Biochemist: The target is the histidine-specific methyltransferase EgtD, with this sequence: MLIGIDLQKDVSVIEAAYNDGEGVTAAFNLNMLARINRELDGNFNLNRFEHQANYNDIEHRIEITIQSLQEQTVQVGDHAIEFAAGEEILTEYSHKYTIEGFAEFAETYGFSLHHHWTDSQNYFGVLHLVVEGATS

The starting minibinder is: GNMYKFNLTILSLKTGEVLESLYFAKADASLDDLIELLLRVAEDLAPGSPYEMEQEYDEDGNIVTDITVYDKNQ

The predicted pose of the binder on its target:
Amino acid sequence: MLIGIDLQKDVSVIEAAYNDGEGVTAAFNLNMLARINRELDGNFNLNRFEHQANYNDIEHRIEITIQSLQEQTVQVGDHAIEFAAGEEILTEYSHKYTIEGFAEFAETYGFSLHHHWTDSQNYFGVLHLVVEGATS
Amino acid sequence: GNMYKFNLTILSLKTGEVLESLYFAKADASLDDLIELLLRVAEDLAPGSPYEMEQEYDEDGNIVTDITVYDKNQ
């Protein structure tokens, strides 16, 4: 079985990938608020929120949030929602792996790592996993 | 879109059976680096075997790279 995994790398590189680009990631993330306005009678002012992406070094994952830039109250239907300045809403996370860590995890499910390959920058790995006592 | 999509398929030259397959999609990646990676995987798993590579765009405008390897050793 061949599988591709995202590898752990420098925190600044990971955060740049999710904060950089031409604002596409930010626009996609903030579109959740626009959807709430449209579908649930919300009144979010998107100019008062900001996309954030920060690497959690304890959980080894990128955490994507929407941060309130000020103290404010937003109506969603008949409900008032209060946001503190700096309050974050978690919208997504993506886990990053090491080859050794993933192989150890796979072993608990009966797979052995037979071979692996990485790109030139070690950002992505391809693993050849084989069921123990069988051929793939 | 801004995605690069990859399919690697390794087929038995003798039987046409699928021996291995891999799919993934990446944003903000080097297309050439990922193609080179997949060609190294193919050579290590199916040494000296012929392959075909096709590139096309999907409905969302993402580049799709399909690599089919015909494993002569299996």

Structural biologist: All structures and effects on binding here are computed predictions, not measurements.

Biochemist: Quick sanity check on D33F: predicted gain, loss, or wash?

Structural biologist: Loss. Asp33, on the binder's helix, hydrogen-bonds to the target's Ser120. Phenylalanine cannot, and only grazes Ser120 and Gln121, so this polar loop probably offers the ring little in return.

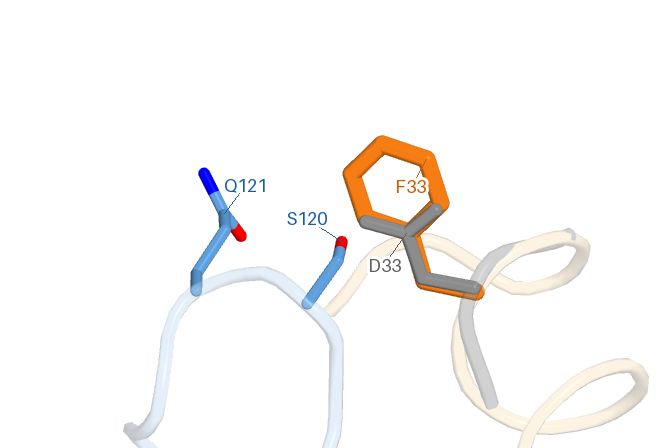
D33F beside target Ser120 and Gln121, with the old side chain gray, the new orange and target residues blue. Throughout, dashed lines are the polar contacts of just the one model drawn; the text counts only contacts that most of the models share.

Biochemist: Is the version with L39K and I63P predicted to bind better than the reference, our best design so far?

Structural biologist: No, they're on par, so the reference stays. Neither binder position, 39 on the helix or 63 on a strand, makes steady target contact before or after.

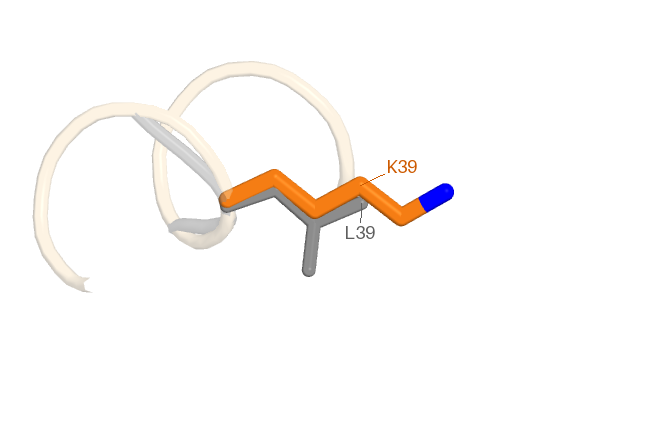
L39K, with the old binder overlaid on the new pose and no target residue close enough to draw.

Biochemist: Will K26F with R40Y let the binder engage more strongly?

Structural biologist: No, about as strongly, by prediction. Binder strand position 26 trades a salt bridge with target Asp6 for ring contact with Ile5 and Asp6, keeping Phe124. Helix position 40 trades a hydrogen bond to the target's Thr118 backbone for contact with Trp117. Gains and losses may cancel.

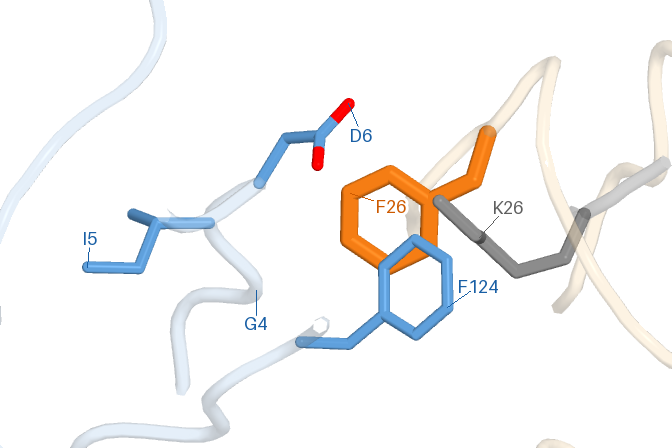
K26F with target Gly4, Ile5, Asp6 and Phe124.

Biochemist: Do N2K and L45K strengthen binding?

Structural biologist: No, predicted binding weakens. Binder position 2 stays off the interface. Leu45 lies against the target's Leu2, Trp117 and His128; lysine loses Leu2 and hydrogen-bonds to His128, while the binder's Glu20 loses its hydrogen bonds. A charge may unsettle this largely nonpolar corner.

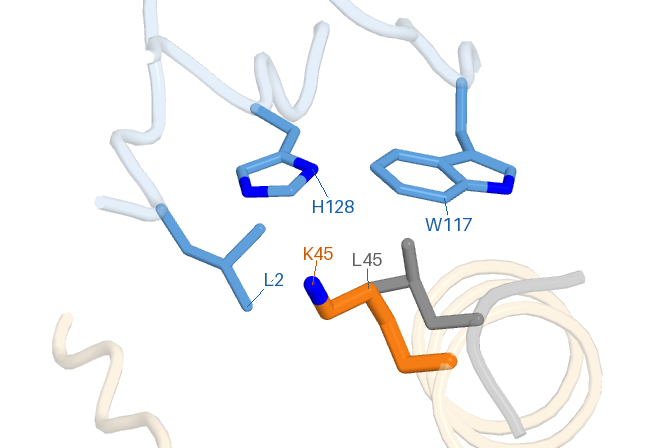
L45K with target Leu2, Trp117 and His128.

Biochemist: L37Q plus V41M: gain, loss, or wash?

Structural biologist: A predicted loss. On the binder's helix, Gln37 adds hydrogen bonds to the target backbone but gives up leucine's contact with Val126, while Met41 reaches further, to target Leu2. Polarity or extra length could be unwelcome on this hydrophobic surface; the pair doesn't separate them.

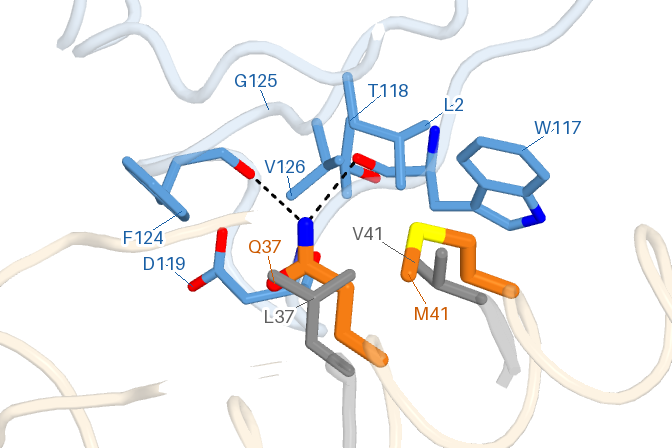
L37Q and V41M with target Leu2, Trp117, Thr118, Asp119, Phe124 and Val126.

Biochemist: Is the E20Y and R40N version a better binder?

Structural biologist: No, it's predicted to be poorer. The binder's Tyr20 rests against target Leu2 and His128 but lacks glutamate's hydrogen bonds to His128 and the Met1 backbone. The shorter Asn40 drops the bond to target Thr118. Either loss could matter.

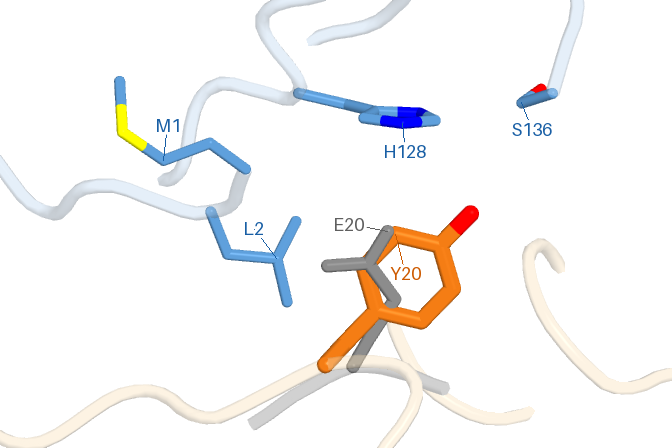
E20Y with target Met1, Leu2 and His128.

Biochemist: Will A27V and D28E make it engage more strongly?

Structural biologist: Yes, more strongly in the prediction, and this becomes the reference. Neither binder loop position had steady target contact. Now Val27 meets the target's Tyr18, and the longer Glu28 touches Ala17 and forms salt bridges with Lys9 and Lys96, despite nearby Asp6. Extending the interface plausibly helps, though the swaps share the credit.

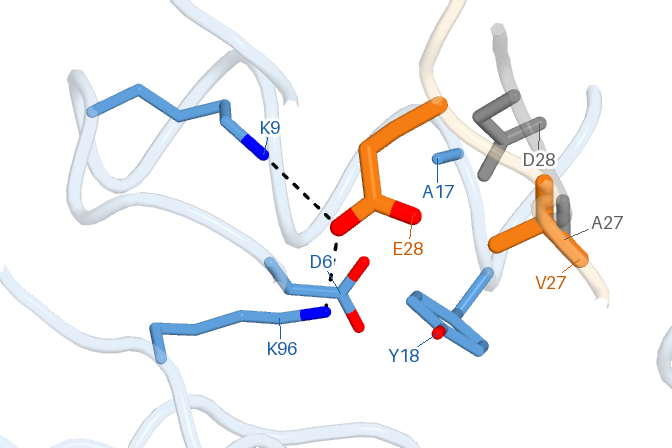
A27V and D28E with target Asp6, Lys9, Ala17, Tyr18 and Lys96, the old binder overlaid on the new pose.

Biochemist: Does L37F strengthen binding?

Structural biologist: No, modelled binding gets weaker. The binder's Leu37 nestles among target Trp117, Thr118, Asp119, Phe124 and Val126. Phenylalanine keeps all but Phe124. With the earlier glutamine, that suggests leucine's shape matters as well as its hydrophobicity.

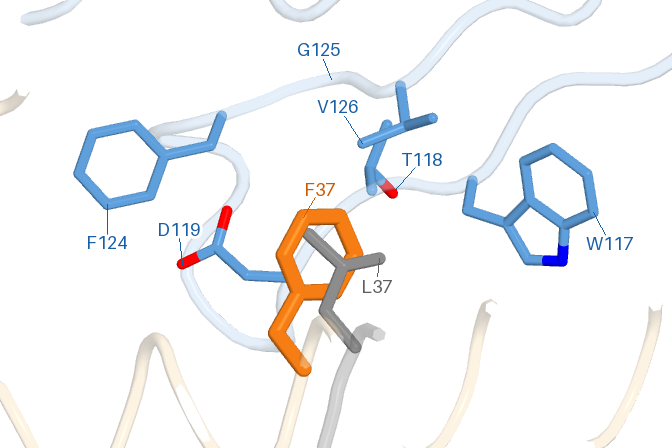
L37F with target Trp117, Thr118, Asp119, Phe124 and Val126.

Biochemist: Quick check on K26T: gain, loss, or wash?

Structural biologist: A predicted gain, and the new reference. The binder's Lys26 paired with target Asp6 but sat near the positive Lys96. Threonine hydrogen-bonds to Asp6 and still touches Phe124, probably without that repulsion. The backbone of the binder's Gly1 also gains hydrogen bonds to target Ala17, Asp20 and Thr25.

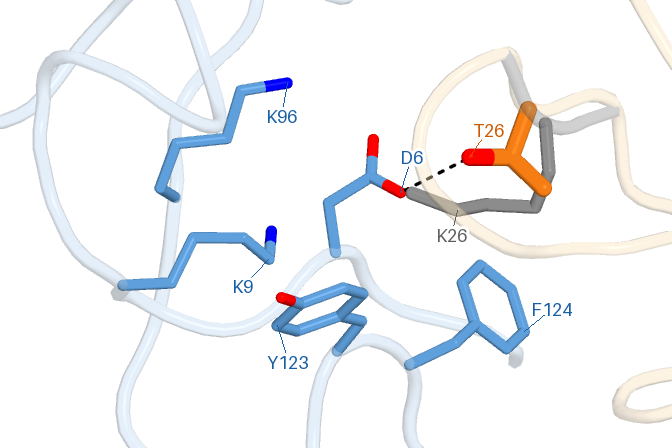
K26T with target Asp6, Lys9, Lys96, Tyr123 and Phe124.

Biochemist: Does the D33R and V41M version beat the reference?

Structural biologist: No, it's predicted to be a far poorer binder. Arg33 turns a repulsion with target Asp119 into a salt bridge, and Met41 again reaches target Leu2, so the local contacts don't explain it. The binder's Gly1 does lose its hydrogen bonds. Both rounds containing V41M fare badly, but neither isolates it.

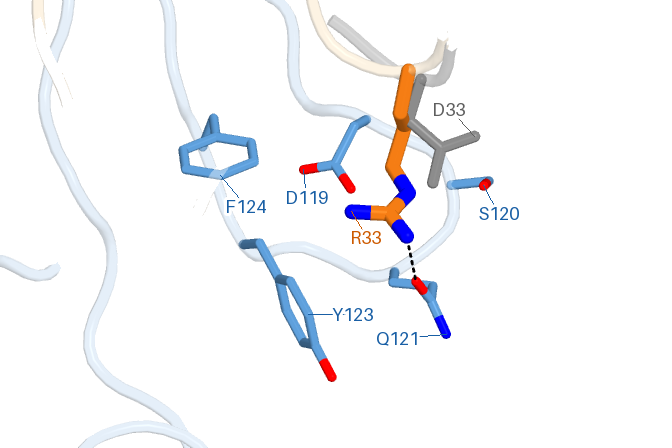
D33R with target Asp119, Ser120, Gln121, Tyr123 and Phe124.

Biochemist: Will R40K let the binder engage more strongly?

Structural biologist: No, about as strongly, by prediction. Lysine, also long and positive, keeps the hydrogen bond to the target's Thr118 backbone and adds contact with Trp117. The reference keeps arginine.

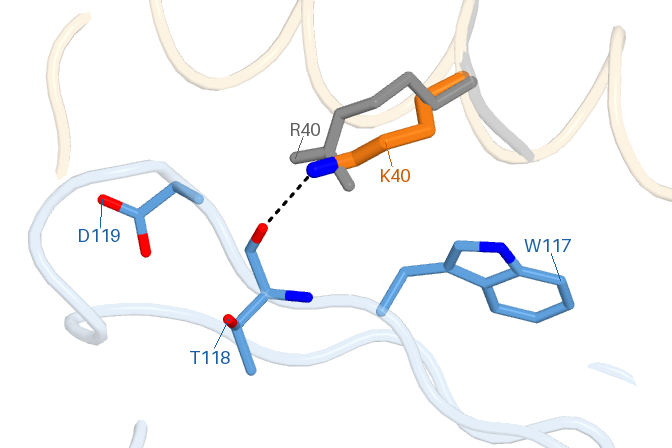
R40K with target Trp117, Thr118 and Asp119.

Biochemist: Do F24W and L34M strengthen binding?

Structural biologist: No, computed binding stays about the same. The binder's Trp24 spreads beyond target Phe124 to Gly4, Ile5, Gly125 and Val126, and hydrogen-bonds to Asp6. Met34 touches Phe124 as leucine did. The binder's Thr26 loses its Phe124 contact, perhaps offsetting the larger footprint.

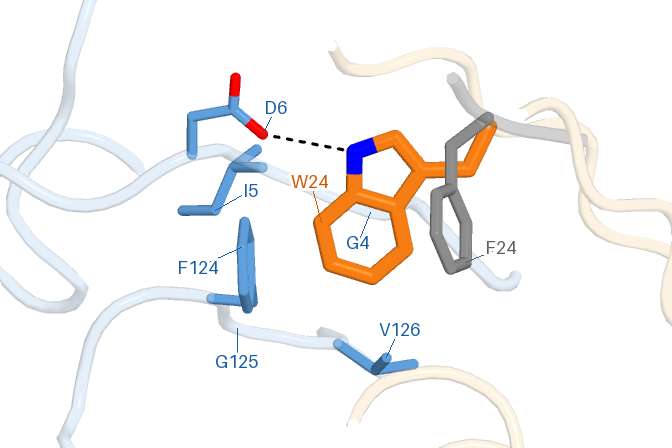
F24W with target Gly4, Ile5, Asp6, Phe124, Gly125 and Val126.

Biochemist: And L22I: gain, loss, or wash?

Structural biologist: A predicted wash. From the binder's strand, either isomer covers the target's Leu2, Ile3 and Val126, so this hydrophobic patch seems indifferent to where the side chain branches.

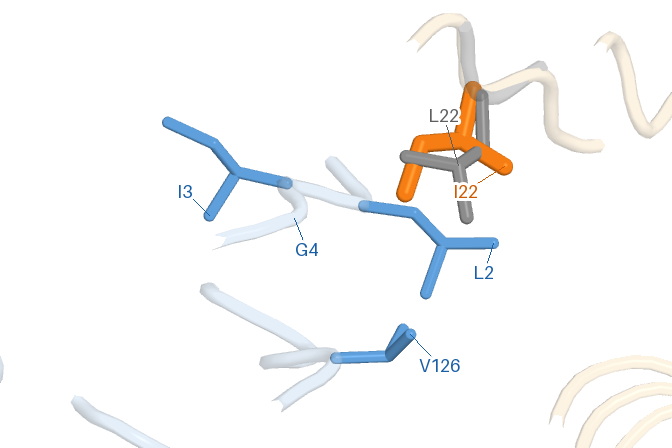
L22I with target Leu2, Ile3, Gly4 and Val126.

Biochemist: Is the version with T26W and L45W a better binder?

Structural biologist: No, a poorer one in the prediction. Trp26 adds contact with target Tyr123 but forfeits the hydrogen bond to Asp6. Trp45 shifts from target Trp117 to His128, and the binder's Glu20 loses its bond to that histidine. Bulk may be costing polar contacts at either site.

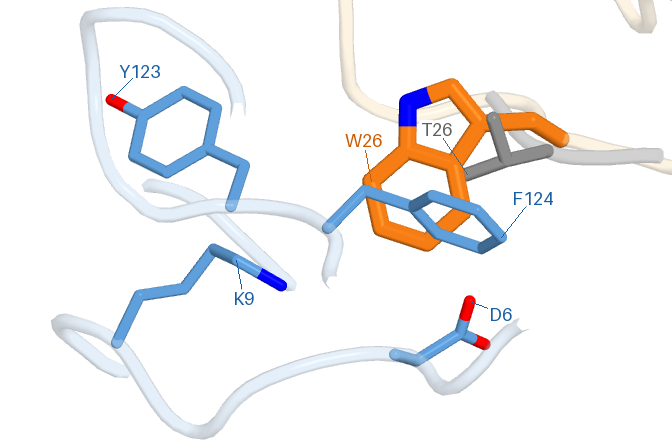
T26W with target Asp6, Lys9, Tyr123 and Phe124.

Biochemist: Will F24V make it engage more strongly?

Structural biologist: No, it's expected to engage about as strongly. Valine still reaches the target's Phe124, so binder position 24 apparently doesn't need an aromatic ring.

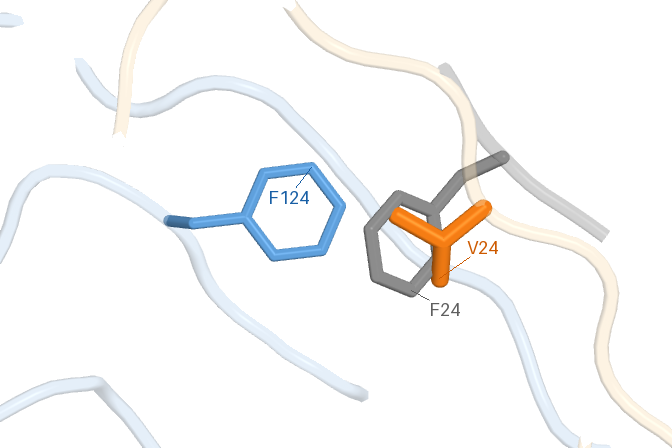
F24V with target Phe124.

Biochemist: Do A29V and P50D strengthen binding?

Structural biologist: Yes, predicted binding strengthens, and both enter the reference. In the binder's loop, Ala29 only brushes target Tyr123 and Phe124, whereas the larger valine settles against Asp119 and Tyr123. Position 50 has no steady target contact either way, making valine the likelier cause, though neither swap appears alone.

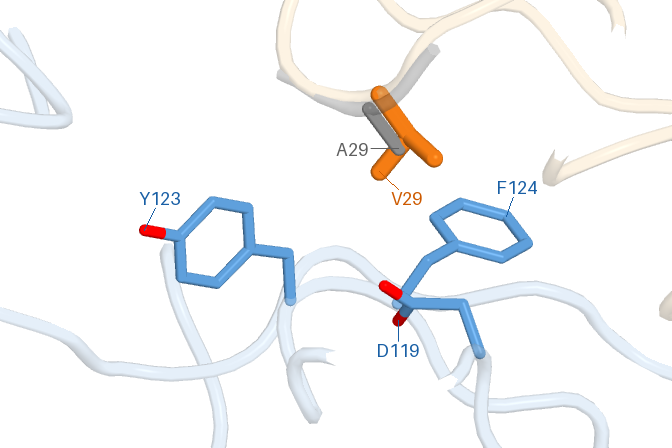
A29V with target Asp119, Tyr123 and Phe124.

Biochemist: L8V with L45T: gain, loss, or wash?

Structural biologist: A wash, as modelled. Binder strand position 8 loses only a glancing contact with target Leu2. Thr45 leaves Leu2 and just skims Trp117. Leucine's contacts at 45 therefore look dispensable; the earlier lysine and tryptophan may have interfered instead, or their partner swaps did.

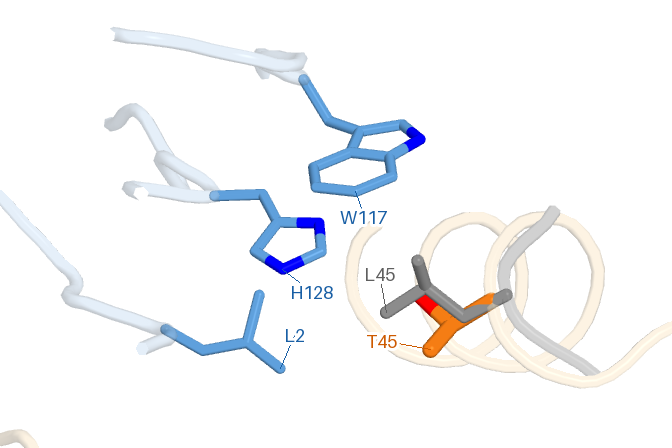
L45T with target Leu2, Trp117 and His128.

Biochemist: Is the F24D version a better binder than the reference?

Structural biologist: No, far poorer, by prediction. The binder's Phe24 lies against target Gly4 and Phe124; aspartate makes no steady contact, and the binder's Gly1 loses its hydrogen bonds. Since valine and tryptophan are tolerated, the likely problem is putting a charge against a nonpolar patch.

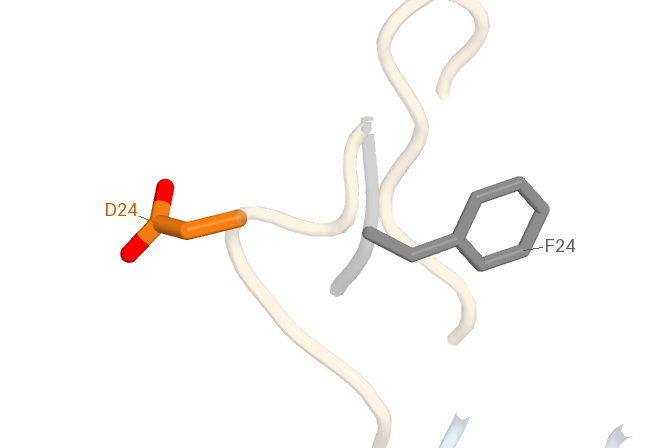
F24D, with the old binder overlaid on the new pose and no target residue close enough to draw.

Biochemist: Will T26N let the binder engage more strongly?

Structural biologist: No, less strongly in the prediction. Asparagine keeps the hydrogen bond to target Asp6 but loses Phe124. Threonine probably suits this spot because its hydroxyl can serve the acid while its methyl meets the ring.

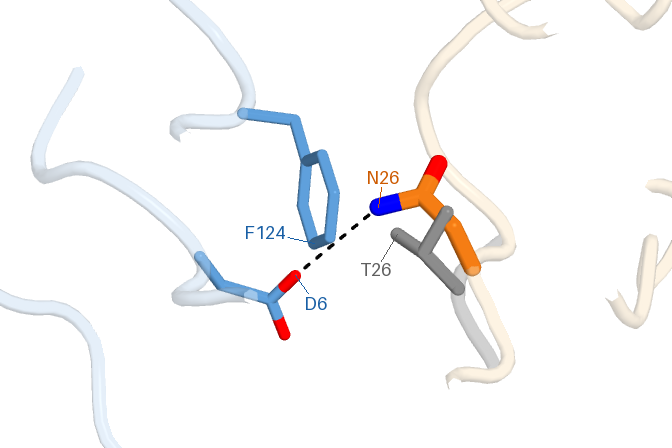
T26N with target Asp6 and Phe124.

Biochemist: Which design comes out best overall?

Structural biologist: The one carrying K26T, A27V, D28E, A29V and P50D, predicted to bind far better than the start: GNMYKFNLTILSLKTGEVLESLYFATVEVSLDDLIELLLRVAEDLAPGSDYEMEQEYDEDGNIVTDITVYDKNQ

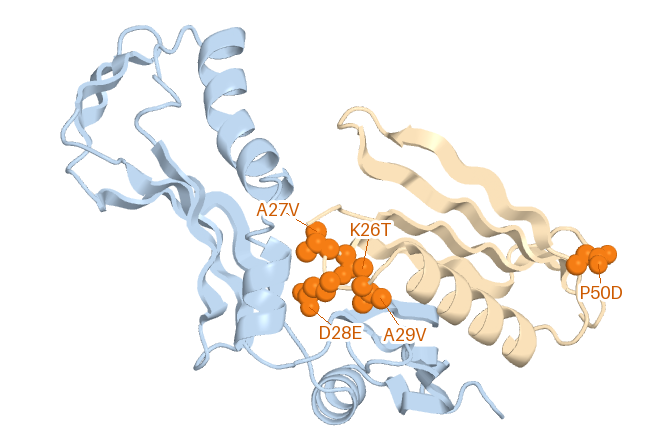
The final complex, with the target pale blue, the binder pale orange and side chains that differ from the start as orange spheres.

Biochemist: So what does this target want from a binder?

Structural biologist: The predictions favor a hydrophobic center over the target's Leu2, Trp117, Phe124 and Val126, supplied by binder positions 22, 24, 34, 37, 41 and 45. Position 37 prefers leucine, 22 accepts leucine or isoleucine, and 24 takes nonpolar residues of varied size. Valine is the safer choice at 41, and 45 tolerates threonine.

Around that center, they favor the binder's Thr26 between target Asp6 and Phe124, Glu28 reaching Lys9 and Lys96, and valines at 27 and 29 against Tyr18 and Tyr123. The best design also keeps hydrogen bonds from binder Gly1 to target Ala17, Asp20 and Thr25, from Glu20 to Met1 and His128, from Asp44 to Trp117, and from Arg40, where lysine also serves, to Thr118.

They disfavor aspartate at binder position 24, phenylalanine at 33 or 37, and asparagine at 26. With less certainty, because these come only in pairs, they disfavor tyrosine at 20, tryptophan at 26, arginine at 33, glutamine at 37, asparagine at 40, methionine at 41, and lysine or tryptophan at 45.